# Substitutions in a minibinder against a Chordin CHRD domain

The target is a CHRD domain of Xenopus laevis Chordin: FSESFSALLTPEDSDETGGGGLAMLTLSDVDDNLHFILMLRGLSGEEGDQIPILVQISHQNHVIRELYANISAQEQDFAEVLPDLSSREMLWLAQGQLEISVQTEGRRPQSMSGIITVRKS

The starting design is a 70-residue, three-helix minibinder: HLTPEQREAERQLVRQYRRFMRAFRAAGGNFAAVDQEIIDDFIDAFAEAFRKNRRVMSSSDLLAFLRRAA

Folding the sequences together gives this model.
Amino acid sequence: FSESFSALLTPEDSDETGGGGLAMLTLSDVDDNLHFILMLRGLSGEEGDQIPILVQISHQNHVIRELYANISAQEQDFAEVLPDLSSREMLWLAQGQLEISVQTEGRRPQSMSGIITVRKS
Amino acid sequence: HLTPEQREAERQLVRQYRRFMRAFRAAGGNFAAVDQEIIDDFIDAFAEAFRKNRRVMSSSDLLAFLRRAA
């Protein structure tokens, strides 16, 4: 299996233009954890310096992994780990069948998503 | 603490991050408008730095390192 992946996240709502994201992901061959950095732009919180987000990994529109984070409204990037990927999840990842998405909450929720693609080097 | 290979991977990561950030700012902060080769080079440098340094630094440590280096 390839050890690195990326996704270009694009907004799903055309009325919320100007946003986007870049995901950089590395699969650890020691513990089967997927390490990622997510760089985002164009997200707005309702009030305050923090934006609560929901990150999801999906296979064929079924959510298989999710995590919640609070990110800085000023620096909309962060790093996290998805632990213990199964052999099936690693196969789907290697085949480009997984999608990553980010969603905000509130009155005007935002979302963006992209297909996780294999990086060959 | 770091081996020469780990130090070089960090230097390459900083170089590619700076190259990416220059292109990203020139594109008005639009990820989709950045030349794909520049994105790919940055992603590859990050993956290499993580692989070389993971026993010393986590991905969040590498992200914090990049923020300070820029």

The site is a surface of β-strands, where target L22, M24, I37 and M39 form a hydrophobic patch bordered by charged residues, including R41, E75, D77, E80 and R119. All structures and outcomes here are computer predictions from a model's assessment of the interface, not measurements.

## Round 1: L63R

Arginine replaces binder L63, which rests in helix 3 against target I37, D77 and F78. Predicted affinity decreases sharply, and the model finds no reliable binding arrangement. A long, charged side chain probably cannot be accommodated in this largely nonpolar spot.

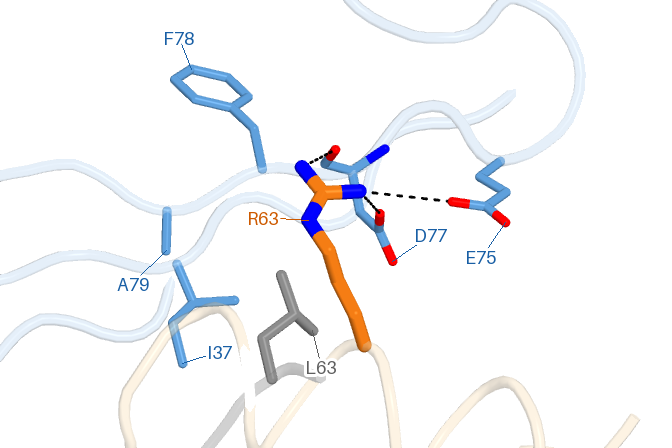
L63R near target I37, D77 and F78, with the old side chain gray, the new one orange and target residues blue. Throughout, dashed lines are the polar contacts of just the one model drawn; some don't hold up in repeat predictions, and the text doesn't count them.

## Round 2: F24Y and A32T

Binder F24 in helix 1 lies against target R41, while loop residue A32 grazes target L8. The pair is expected to hurt slightly. Y24 keeps its contact and T32 brushes target T10, but binder F31 loses target L22 and M39, which may explain the cost.

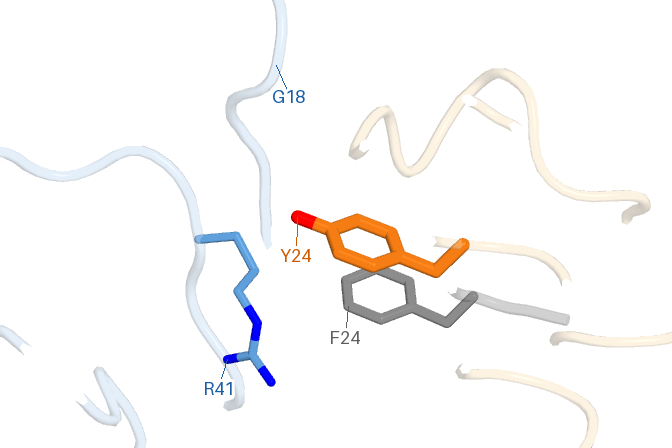
F24Y beside target G18 and R41.

## Round 3: F50T

Threonine replaces binder F50, a helix 2 residue touching target T26 and H35. The variant scores about level with the start. T50 makes no lasting contact, so the ring appears dispensable.

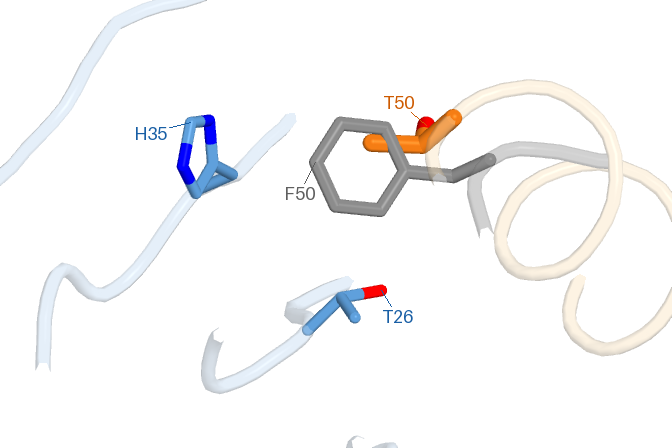
F50T beside target T26 and H35.

## Round 4: F31N

Binder F31 reaches from a loop to target G20, G21, L22, M39, L40 and R41. With asparagine here, the design scores far below the start and cannot be placed with confidence. The target's glycines probably leave room for a broad ring, which a small polar amide fills poorly.

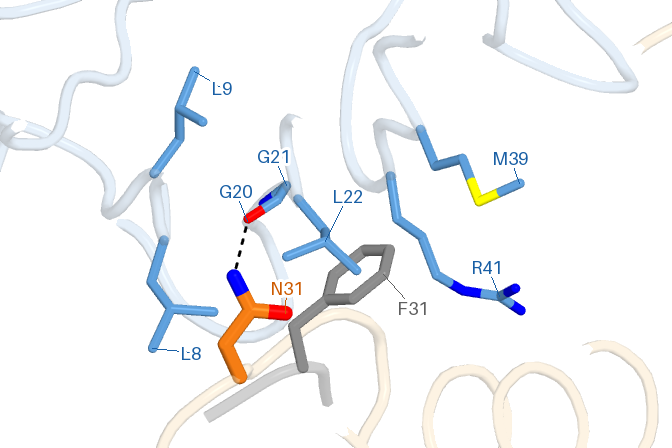
F31N among target G20, G21, L22, M39 and R41.

## Round 5: R54W

Binder loop residue R54, which touches target V30, becomes tryptophan. Predicted affinity is essentially unchanged. W54 meets the same valine, suggesting that extra nonpolar bulk adds little. The start remains the best design so far.

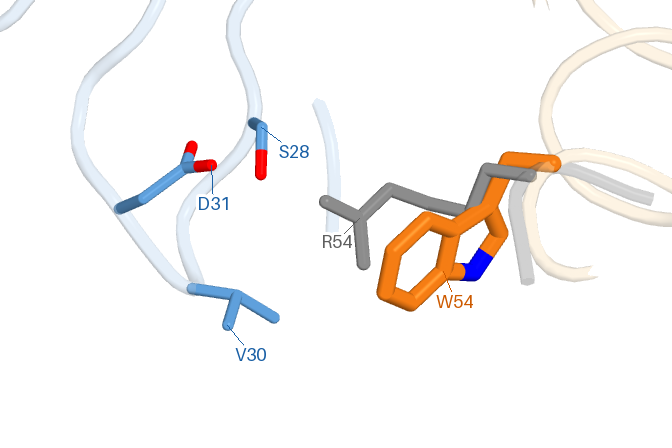
R54W near target S28, V30 and D31.

## Round 6: G29D

Aspartate replaces binder G29, a loop residue only just reaching target R41. The substitution is expected to help and is carried forward. The new side chain lies against that arginine and forms a salt bridge, so charge complementarity is a plausible reason.

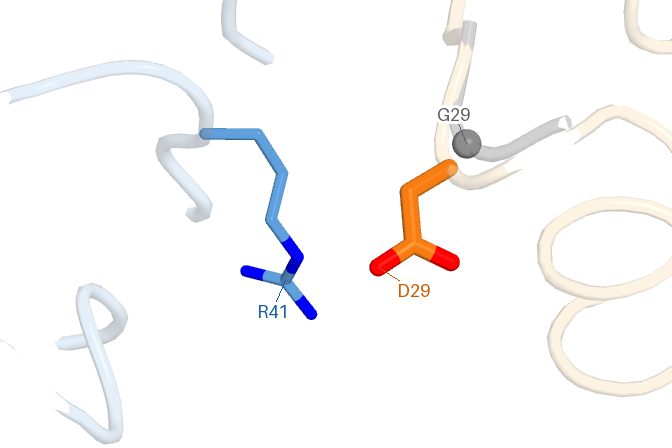
G29D beside target R41.

## Round 7: F46Q and S59Q

Binder F46 in helix 2 covers target M24 and I37, while S59 in helix 3 skims target H35, F36, I37, A79 and E80. Predicted affinity increases, and both glutamines are kept. Q46 preserves the ring's contacts, and Q59 settles against target H35 and I37. The longer reach at 59 may matter, though neither substitution is tested alone.

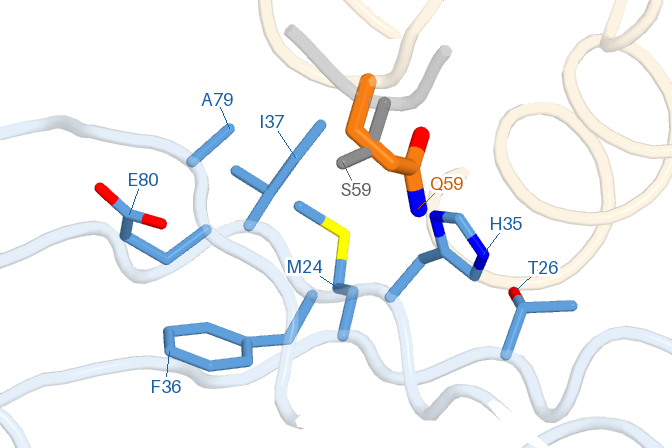
S59Q near target H35, F36 and I37.

## Round 8: D29T and R67Y

Binder D29 pairs with target R41. Binder R67, in helix 3, forms a salt bridge with target E75 and a hydrogen bond to the backbone of target D77. Together the substitutions score far below the best design so far. No dependable complex emerges, so contacts cannot show which is responsible.

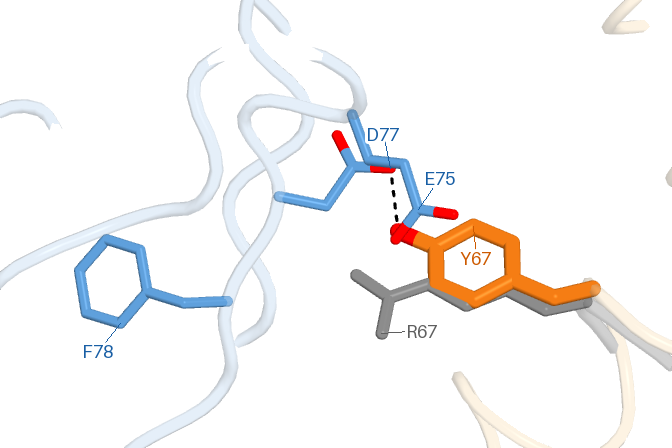
R67Y near target E75, D77 and F78.

## Round 9: R67Y

Binder R67, the partner of target E75 and D77, now changes alone. Predicted affinity holds about steady, and arginine stays. Y67 touches both acids and hydrogen-bonds to D77. Round 8 therefore points to D29T, alone or in combination. Since glycine also lacks the salt bridge, threonine's branched shape may be straining the loop.

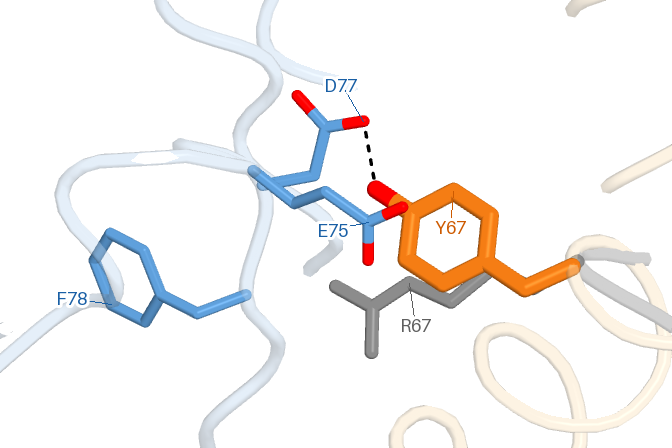
R67Y with target E75, D77 and F78.

## Round 10: Q46Y and R54Q

Binder Q46 contacts target M24 and I37, and binder R54 now forms a salt bridge with the target's D29. This pair is expected to hurt. Y46 keeps both contacts, while Q54 hydrogen-bonds to target S28 and D29 and touches V30. Binder Q59 loses target I37, perhaps crowded by the tyrosine, but the two effects are not separated.

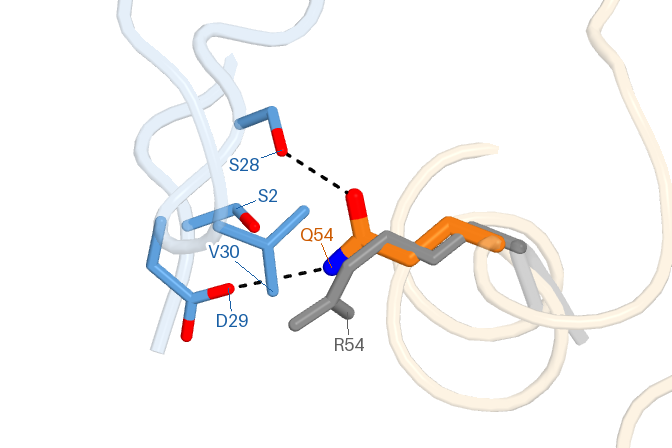
R54Q near target S28, D29 and V30.

## Round 11: F24L and S60R

Binder F24 leans on target R41, and S60 in helix 3 lightly touches target A79. The variant scores about level with the best design so far and is set aside. L24 retains its partner, while R60 bonds to the backbone of target A79 and pairs with target E80. Such polar contacts may only repay the cost of displacing water.

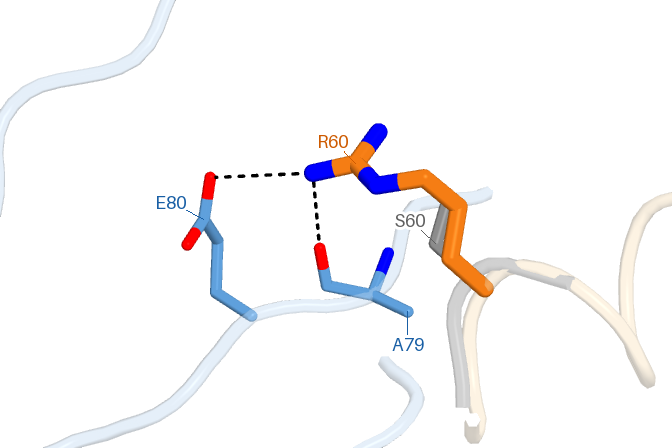
S60R beside target A79 and E80.

## Round 12: Q46N and Q59S

Two binder glutamines are shortened: Q46, on target M24 and I37, and Q59, on target H35 and I37. Predicted affinity decreases. Although S59 hydrogen-bonds to target H35 and the E80 backbone, neither new residue reaches target I37, suggesting that covering it matters.

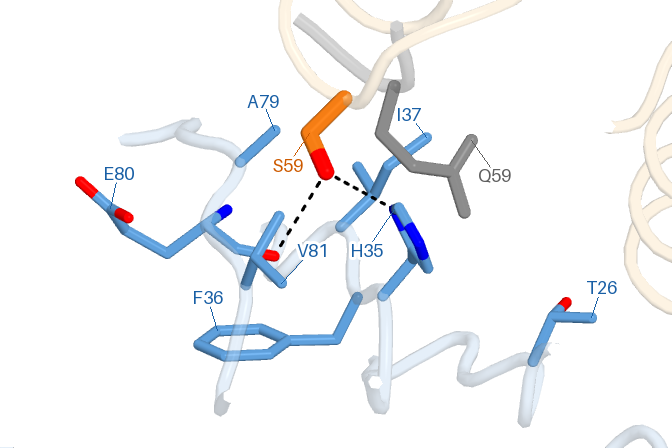
Q59S near target H35, I37, A79 and E80.

## Round 13: R54Q, S60R and L66M

Binder R54 pairs with target D29, binder S60 grazes target A79, and L66 in helix 3 has no stable target contact. Predicted affinity increases greatly, and all three substitutions are carried forward.

Q54 hydrogen-bonds to target S28 and D29 and touches V30, R60 engages target A79 and E80, and M66 just reaches target I37. Elsewhere, binder D44 gains a salt bridge to target R119, and binder Q59 bonds to the backbone of target H35. Q54 and R60 make the same contacts in rounds 10 and 11 without a net gain, so the benefit may come from methionine or from the combination.

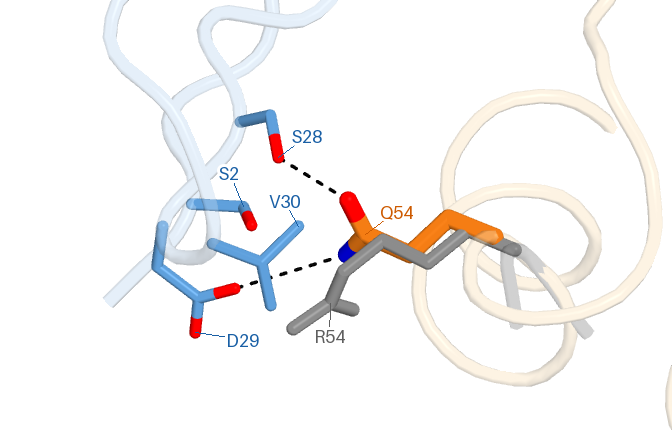
R54Q with target S2, S28, D29 and V30.

## Round 14: F24L and F65L

Leucines replace binder F24, against target R41, and F65, which has no persistent target contact from helix 3. The pair is expected to make little difference and is not kept. L24 still meets R41, and L65 stays off the interface. Binder D29 touches target R41 but loses the salt bridge, suggesting that this exact pairing is not essential.

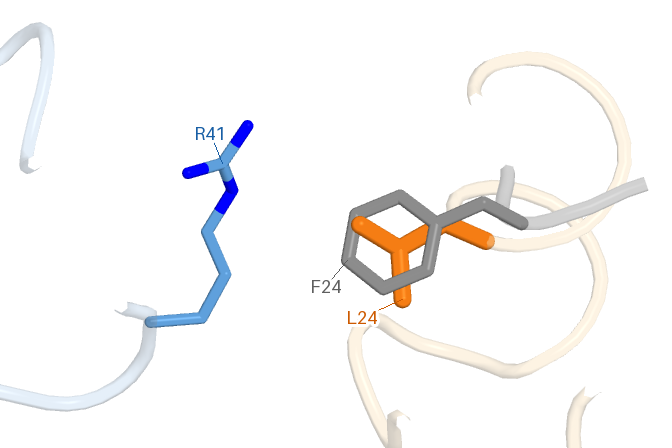
F24L beside target R41.

## Round 15: M66Y

Binder M66, at the fringe of target I37, becomes tyrosine. The result scores far below the best design so far. Y66 makes fuller contact with I37, but binder Q59 loses target F36 and its bond to the H35 backbone. The rigid ring may displace neighbors that flexible methionine accommodates.

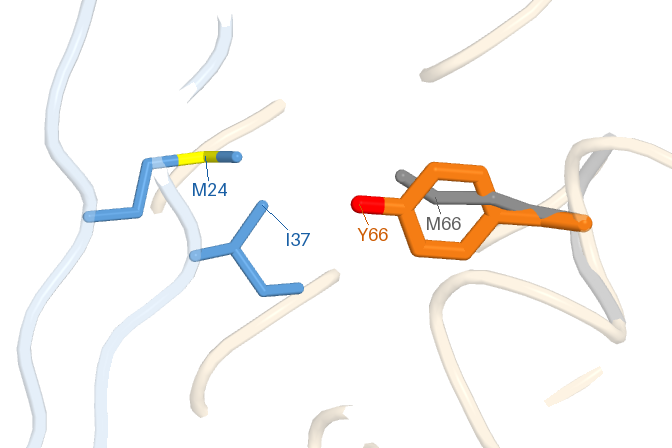
M66Y near target M24 and I37.

## Round 16: F50Y

A hydroxyl is added to binder F50, which lies on target T26 and H35. Predicted affinity barely moves, and phenylalanine stays. Y50 keeps both contacts and adds a hydrogen bond to the histidine. As in round 3, the position appears tolerant.

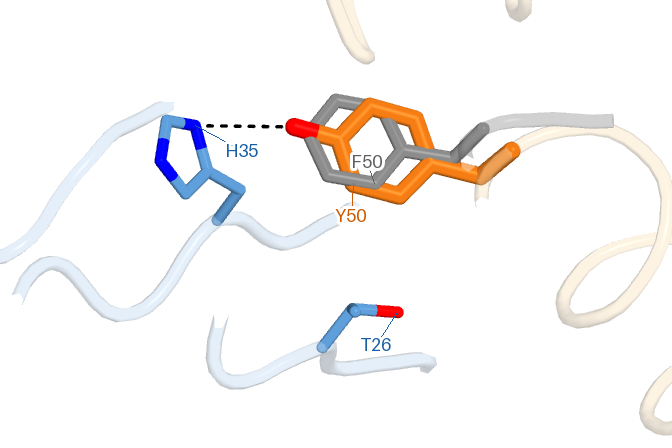
F50Y beside target T26 and H35.

## Round 17: F24L, Q54A and Q59S

Binder F24 touches target R41, binder Q54 engages target S28, D29 and V30, and binder Q59 spans target H35, F36 and I37. These substitutions are expected to hurt severely. L24 keeps its contact, but A54 has no steady partner, S59 only skims the strand, and binder L63 loses target I37. Because F24L appears tolerated elsewhere, the missing glutamines are the likelier cause.

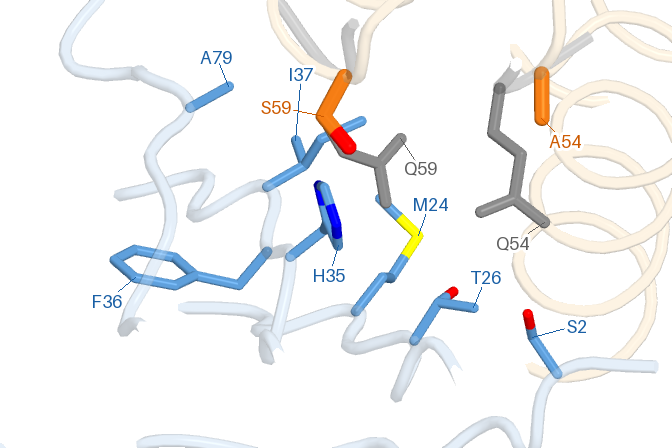
Q59S and Q54A, with target S2, H35, F36 and I37.

## Round 18: F24L, R55D and Q59S

Binder F24 and Q59 again change, from their places on target R41 and H35 to I37, along with loop residue R55, which grazes target V30. The variant scores below the best design so far. L24 holds its contact, D55 has no lasting one, and S59 hardly reaches the strand. The loss is smaller than in round 17, plausibly because binder Q54 remains, though without its bond to target S28.

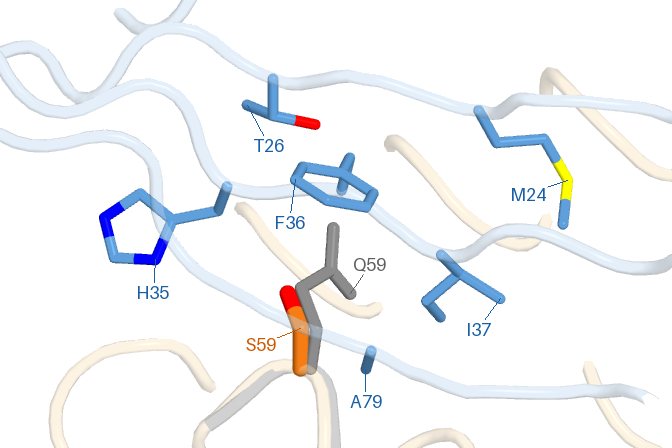
Q59S near target H35, F36, I37 and A79.

## What this target wants from a binder

The best design overall, from round 13, carries G29D, F46Q, R54Q, S59Q, S60R and L66M. It scores far above the start, with a confidently modelled interface.

Its sequence is: HLTPEQREAERQLVRQYRRFMRAFRAAGDNFAAVDQEIIDDFIDAQAEAFRKNQRVMSQRDLLAFMRRAA

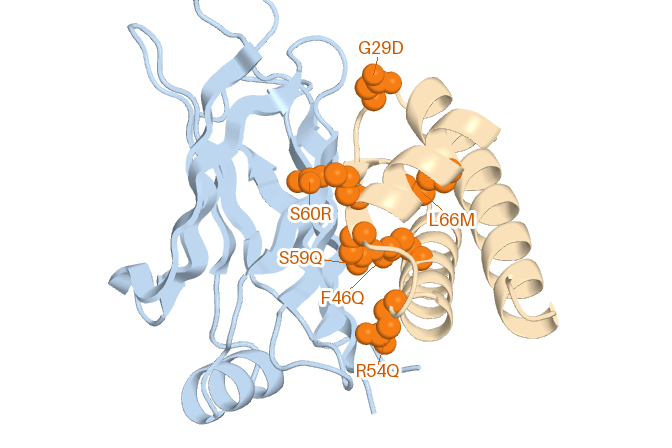
The whole complex, with the target pale blue, the binder pale orange and side chains that differ from the start as orange spheres.

The predictions favor two hydrophobic anchors on the binder: F31 over target G20 to L22 and M39, and L63 against target I37 and F78. Binder F42 and I43, never varied, cover target L22 and M24.

Around this core, they favor polar side chains with sufficient reach: aspartate at binder 29 near target R41, glutamine at 54 beside target S28 and D29, and glutamines at 46 and 59 around target I37. Binder R60 and M66 belong to the favored combination, although their separate contributions, like those of the glutamines, are unresolved. Binder positions 24, 50, 65 and 67 appear more permissive.

The predictions disfavor polar or charged replacements for the anchors, tyrosine at binder 66, and combinations that shorten the interface glutamines or place threonine at 29.